Biochemist: The target is uL23, a protein of the large ribosomal subunit, from Planctomycetota, and the binder is a nanobody.

Target: MRDPRQIVLRPLLNEKGELLKQRVRAYPFEVAVSATKIEIRNAIEQIFDNVKVVAVRTMMRKGKMRRLRYKTGRTRHWKRALVFLSPDSTIDM

Starting nanobody: QVQLVESGGGLVQPGGSLRLSCAASGFTFSKYSMNWYRQVPGQGLEWVTSILKKGYAFYADSVKGRFTVSRDNPKSTVSLQMNSLKPEDTGVYYCMAPDRLDSTVRHWGQGTQVTVSS

The predicted pose of the binder on its target:
């Protein structure tokens, strides 16, 4: 089983992330592109104490368009996960 | 009573370093995640970094590789080492601890000013 730190890369703590947390108790994270929903659930439950994950939704996101020297290119695709918790669980951040 | 007090802010030139400290009291520090946020003038509160009870840390993309968060549980302190500072790092830096009993409650310090300017 892979190291949870290699699966869950960072929380996505912005205005949209806070709104999702309030509305549907969905906690957005950037995760490894290769991570499965099962790996993400297990990693979250290992990283955070007393957390029960009830669902994970993942989506691939396009990289951003960037100007680098005299050419334009797209940064790497990345994977976002929405982690849904049981009513009695929260992620403290 | 929970109290958080930030210190270590100041004026620094671009490329410089500062080390912020947050002293905590009124709770069992080792049982809490600790967080740093910053208020940039004219903008909302921005999450900077979090450090979990056992030392696992997350960083915002804008500071990853330049900032290092650490905690000293015996001293009930969390620290933020800020290297390679940029003008866009200017703001008031707040330490925050979420309440363990009520997940809607967050305990904030009063903040410490960081100014990065020539």
């Amino acid at each position: 089983m892979r190291d949870p730190r290699q699966i869950v890369l960072r929380p996505l703590l912005n205005e949209k992330g806070e709104l999702l947390k309030q509305r549907v108790r969905a906690y957005p994270f950037e995760v490894a592109v290769s991570a499965t929903k099962i790996e993400i659930r297990n990693a979250i439950e290992q990283i955070f104490d007393n957390v029960k994950v009830v669902a994970v939704r993942t989506m691939m996101r396009k990289g951003k368009m960037r100007r680098l020297r005299y050419k334009t290119g797209r940064t790497r695709h990345w994977k976002r996960a929405l982690v849904f918790l049981s009513p009695d669980s929260t992620i403290d951040m | 009573q929970v109290q958080l007090v930030e210190s270590g802010g100041g004026l620094v030139q671009p490329g410089g370093s500062l080390r912020l400290s947050c002293a905590a009291s009124g709770f069992t520090f080792s049982k809490y995640s600790m967080n740093w946020y910053r208020q940039v003038p004219g903008q909302g509160l921005e999450w900077v970094t979090s450090i979990l009870k056992k030392g696992y840390a997350f960083y915002a993309d804008s500071v990853k590789g330049r900032f290092t968060v650490s905690r000293d549980n015996p001293k009930s302190t969390v620290s933020l080492q800020m290297n390679s500072l940029k003008p866009e790092d200017t703001g008031v830096y707040y330490c925050m601890a979420p309440d363990r009993l009520d997940s809607t409650v967050r305990h904030w310090g009063q903040g410490t000013q960081v100014t990065v300017s020539s």

What is the site like?

Structural biologist: It spans helix, strand and loop, mixing hydrophobic residues such as Pro11, Ile47, Phe48 and Met93 with charged ones. Numbering is sequential along each chain, not an antibody scheme. All structures and outcomes here are computed, not measured.

Biochemist: The first candidate has asparagine in place of Tyr56 and phenylalanine in place of Tyr59, both in CDR2.

Structural biologist: It is predicted to be neutral. In a different pose, Asn56 trades tyrosine's packing against target Arg5 and Ile47 for a hydrogen bond to Arg5 and contact with Phe48. Position 59 stays peripheral. The start remains the running best.

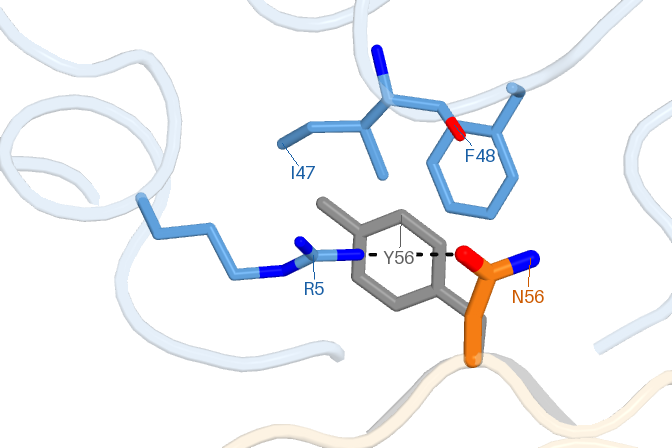
Asparagine (orange) in place of Tyr56 (gray), with target Arg5, Ile47 and Phe48 (blue). These views use one predicted model apiece and draw its polar contacts as dashes; the description keeps to bonds found in a majority of the models.

Biochemist: What about methionine in place of Leu52, tryptophan in place of Phe58 and isoleucine in place of Pro98?

Structural biologist: A large predicted loss, with no reliable pose. Phe58 lies across target residues 8 to 11, Ile47, Phe48 and Met93, where tryptophan may be too bulky, though the edits cannot be separated.

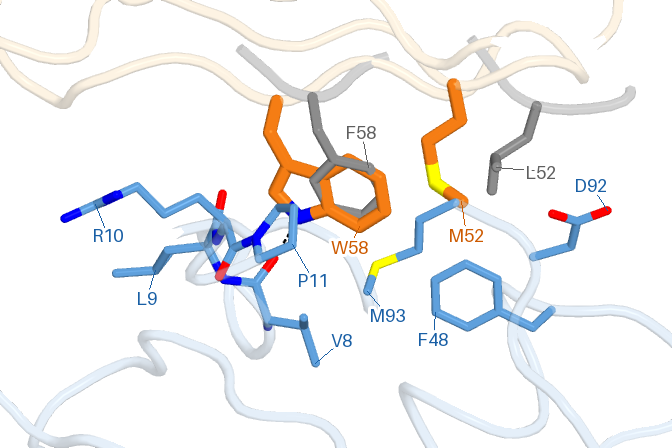
Tryptophan in place of Phe58 and methionine in place of Leu52, near target Pro11, Phe48 and Met93.

Biochemist: Glutamine in place of Tyr56, isoleucine in place of Tyr59 and glycine in place of Ser103?

Structural biologist: The modelled interface deteriorates sharply, and placement becomes uncertain. Only Tyr56 had substantial target contact, but asparagine was tolerated there, so losing its ring is an incomplete explanation.

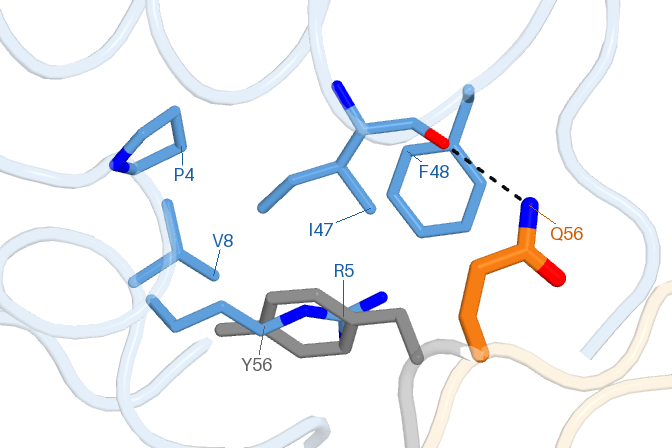
Glutamine in place of Tyr56, near target Arg5 and Ile47.

Biochemist: Tyrosine in place of Asn35, phenylalanine in place of Leu52 and aspartate in place of Phe58?

Structural biologist: This is computed to be highly unfavorable, without a dependable pose. Aspartate would put charge against a largely hydrophobic target patch, and the new rings could crowd it.

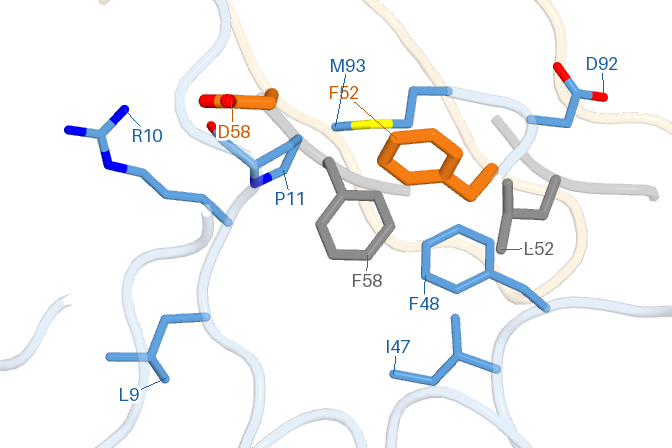
Aspartate in place of Phe58 and phenylalanine in place of Leu52, near target Pro11, Ile47 and Phe48.

Biochemist: And histidine in place of Phe58, alone?

Structural biologist: It is predicted to be strongly deleterious. This edit alone leaves the docking uncertain, suggesting that the patch needs phenylalanine's hydrophobic face and that a smaller, polar ring cannot substitute.

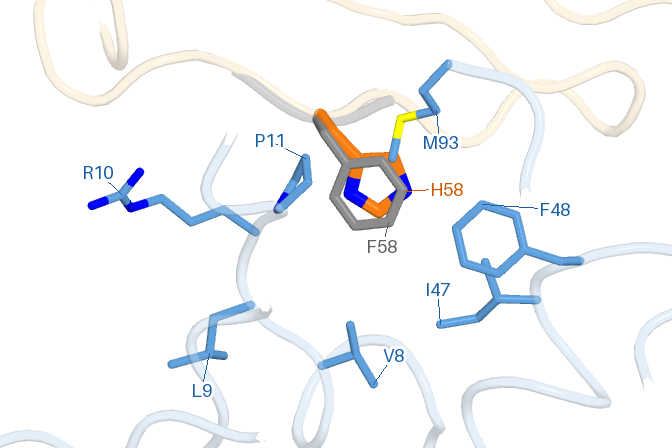
Histidine in place of Phe58, laid onto the earlier pose beside target Val8 to Pro11, Ile47, Phe48 and Met93.

Biochemist: In CDR3, histidine in place of Ser103?

Structural biologist: The prediction is essentially unchanged. Serine grazes target Thr90, whereas histidine hydrogen-bonds to Asp92, perhaps gaining little over bonding to water. The starting design stays.

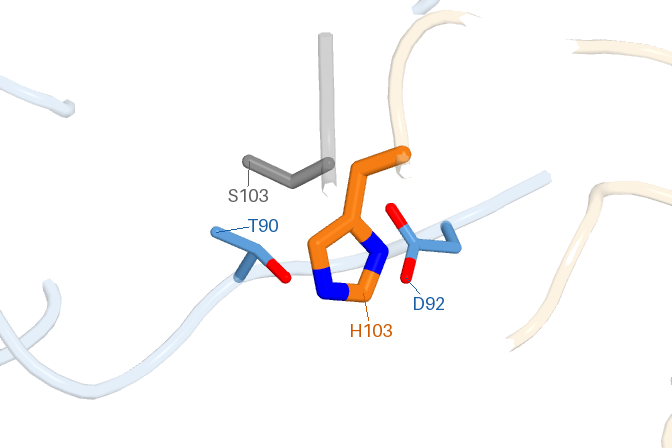
Histidine in place of Ser103, with target Thr90 and Asp92.

Biochemist: Arginine in place of Pro98, also in CDR3?

Structural biologist: A large predicted gain, making this the running best. Proline only rested against target Asp92. Arginine keeps that contact, forms a salt bridge with Glu18, and lies against Met93, hydrogen-bonding to its backbone. That reach apparently outweighs the like charge of nearby target Lys21. Binder Arg106 gives up its own bond to Met93 and its proximity to Lys21.

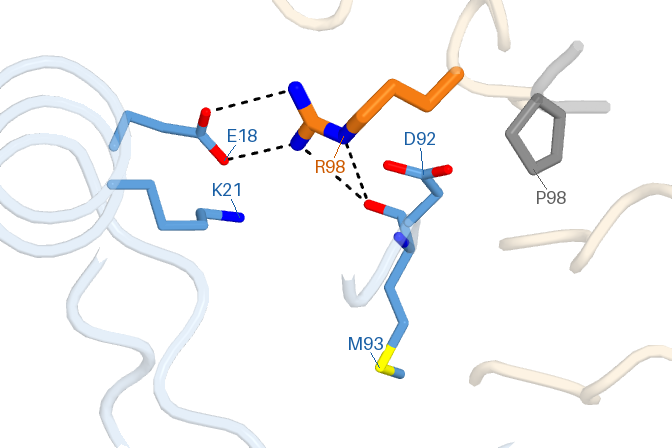
Arginine in place of Pro98, with target Glu18, Lys21, Asp92 and Met93.

Biochemist: From there, glycine in place of Tyr59 and asparagine in place of Arg98?

Structural biologist: The candidate is far inferior by the score and finds no convincing pose. Short, uncharged asparagine cannot reproduce the bridge to target Glu18, and glycine may loosen the strand beside binder Phe58.

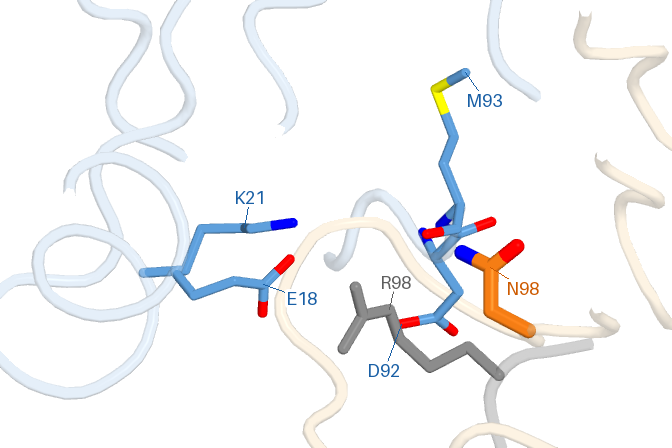
Asparagine in place of Arg98, laid onto the earlier pose beside target Glu18, Asp92 and Met93.

Biochemist: Lysine in place of Arg106?

Structural biologist: That is predicted to be neutral. Both positive side chains only brush target Glu18, so little changes, and Arg106 stays.

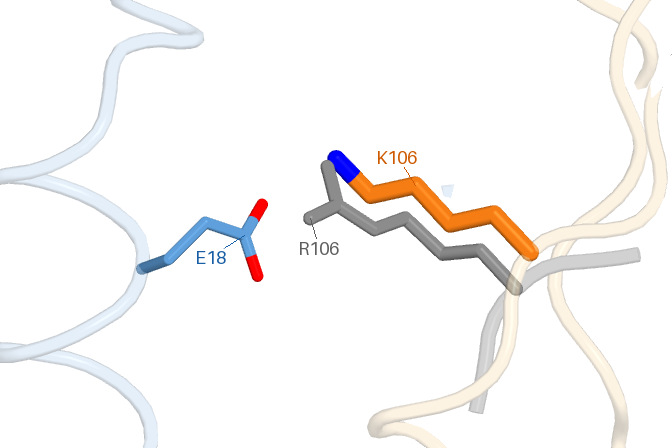
Lysine in place of Arg106, near target Glu18.

Biochemist: Tyrosine in place of Ser50 and valine in place of Arg98?

Structural biologist: The modelled interface deteriorates greatly, leaving no trustworthy pose. Valine cannot bridge to target Glu18, and tyrosine may not fit where serine skims target Leu13 and Met93.

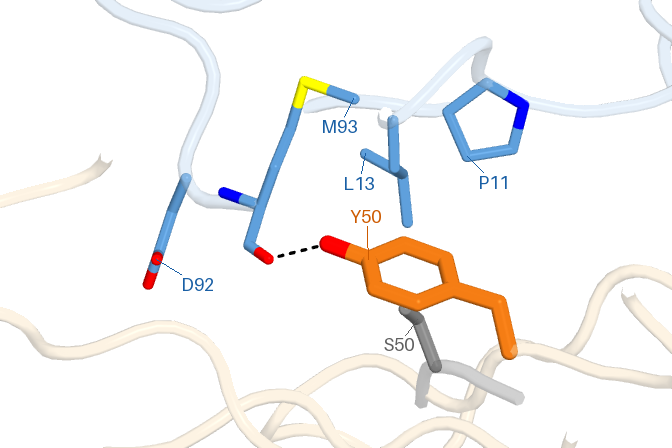
Tyrosine in place of Ser50, near target Leu13 and Met93.

Biochemist: Methionine in place of Ser33, histidine in place of Lys54 and asparagine in place of Arg106?

Structural biologist: A predicted loss. Met33 reaches target Leu13, but His54 lacks the salt bridge that lysine makes with target Asp49 in the running best, and Asn106 remains marginal. The pose shifts, parting the binder's framework Trp47 from target Pro11 and Leu13, and new contacts elsewhere apparently fail to compensate.

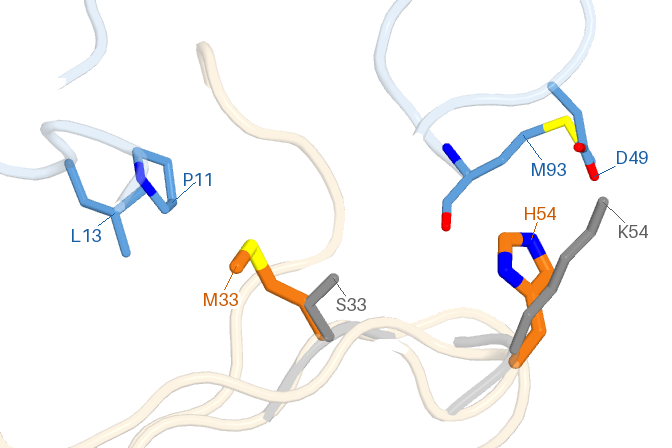
Methionine in place of Ser33 and histidine in place of Lys54, with target Leu13 and Asp49.

Biochemist: Arginine in place of Ser103?

Structural biologist: It is computed to be unfavorable. Serine sits lightly by target Asp92, yet arginine finds no stable partner. Binder Leu52 and Phe58 lose contact with target Met93, so the cost may be indirect.

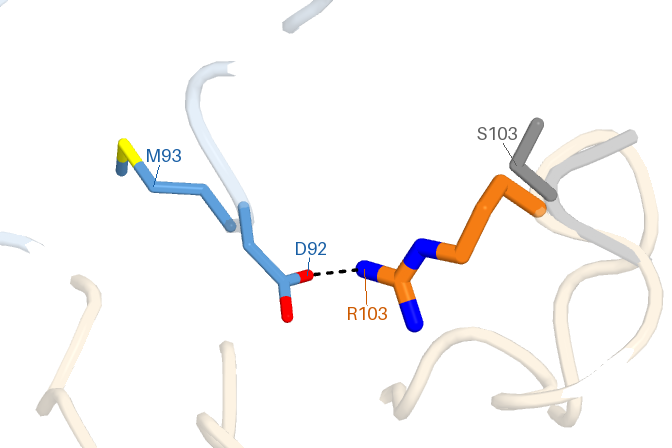
Arginine in place of Ser103, with target Asp92 and Met93.

Biochemist: Tyrosine in place of Leu52 and tryptophan in place of Tyr56?

Structural biologist: The pair is predicted to be severely deleterious, with no credible docking. Leu52 nestles against target Ile47, Phe48 and Met93, while Tyr56 hydrogen-bonds to the backbone of target Arg5. Larger rings may overfill this space.

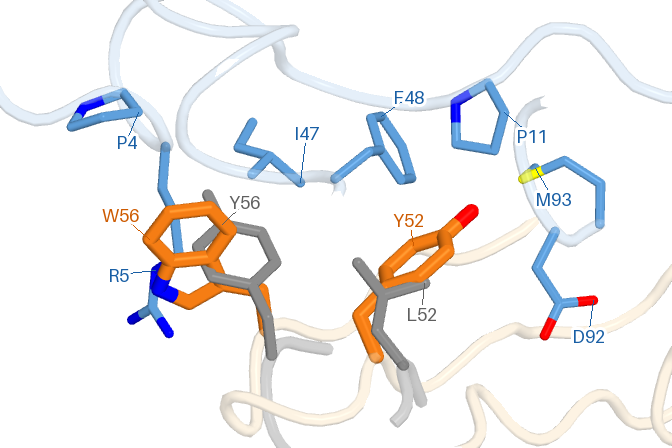
Tryptophan in place of Tyr56 and tyrosine in place of Leu52, near target Arg5, Ile47 and Phe48.

Biochemist: Serine in place of Tyr32, threonine in place of Leu52 and arginine in place of Lys54?

Structural biologist: The modelled interface improves, and all three are carried forward. Arg54 keeps the bridge to target Asp49 and adds a hydrogen bond to the Gln46 backbone. Thr52 retains only target Phe48. Ser32 itself makes little contact, but its CDR1 neighbor Ser33 now hydrogen-bonds to target Asp92. These bonds plausibly outweigh the lost contacts, though no edit can be credited alone.

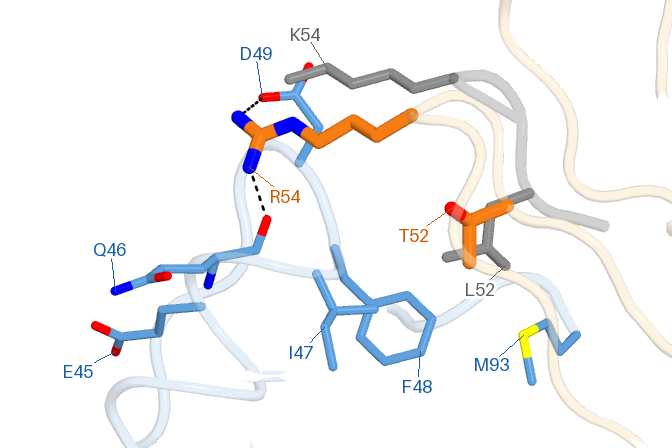
Arginine in place of Lys54 and threonine in place of Leu52, with target Gln46, Phe48 and Asp49.

Biochemist: Serine in place of Lys53 and proline in place of Ser103?

Structural biologist: Together they are predicted to be beneficial, giving a new running best. Ser53 surrenders a salt bridge to target Asp49, and Pro103 only skims Thr90. However, binder Thr52 and Arg54 gain hydrogen bonds to the backbones of target Ile47 and Glu45, respectively, so CDR2 may be seated better.

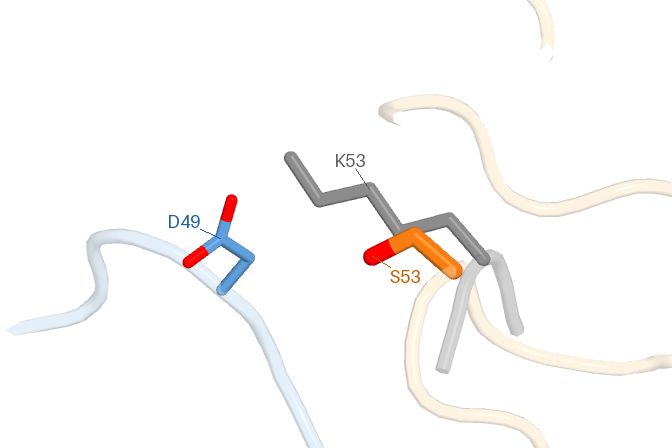
Serine in place of Lys53, beside target Asp49.

Biochemist: Asparagine in place of Ser33 and serine in place of Tyr56?

Structural biologist: A large predicted loss. Tyr56 covers target Pro4, Arg5, Gln46 and Ile47, whereas serine reaches only Ile47. Asn33 bonds to the target Asp92 backbone but loses serine's fuller engagement of that residue. Either change could contribute.

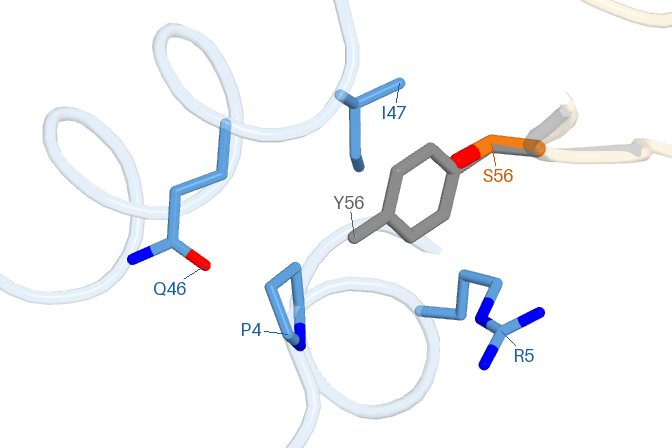
Serine in place of Tyr56, with target Pro4, Arg5, Gln46 and Ile47.

Biochemist: Which design is best overall?

Structural biologist: The one carrying Ser32, Thr52, Ser53, Arg54, Arg98 and Pro103. It is far superior to the start by the score, with a confidently modelled interface.

Final nanobody: QVQLVESGGGLVQPGGSLRLSCAASGFTFSKSSMNWYRQVPGQGLEWVTSITSRGYAFYADSVKGRFTVSRDNPKSTVSLQMNSLKPEDTGVYYCMARDRLDPTVRHWGQGTQVTVSS

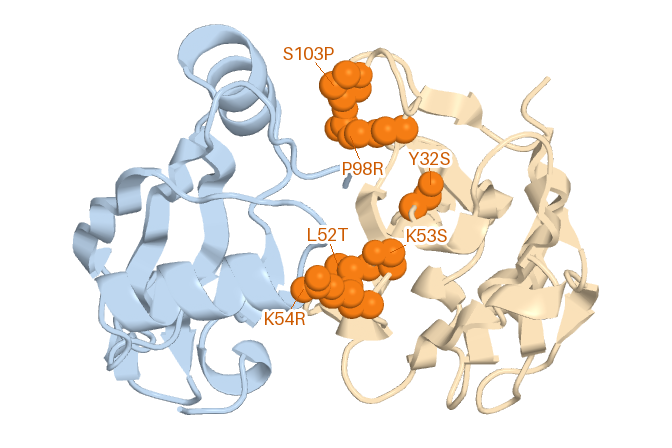
The final complex, with the target pale blue, the binder pale orange and changed side chains as orange spheres.

Biochemist: So what does this target want?

Structural biologist: The predictions favor a hydrophobic center, with binder Phe58 over the patch around target Pro11, Ile47 and Met93, flanked by binder Trp47 and Tyr56. Around it they favor long, positive side chains: Arg98 reaching target Glu18 and the Met93 backbone, and Arg54 reaching target Asp49 and nearby backbone. Small hydroxyl-bearing residues suit binder positions 33 and 52, hydrogen-bonding to target Asp92 and the Ile47 backbone.

They disfavor histidine at binder position 58 and arginine at 103. Less certainly, because those edits came in groups, they argue against short side chains at 98 and bulky rings at 50 or 52.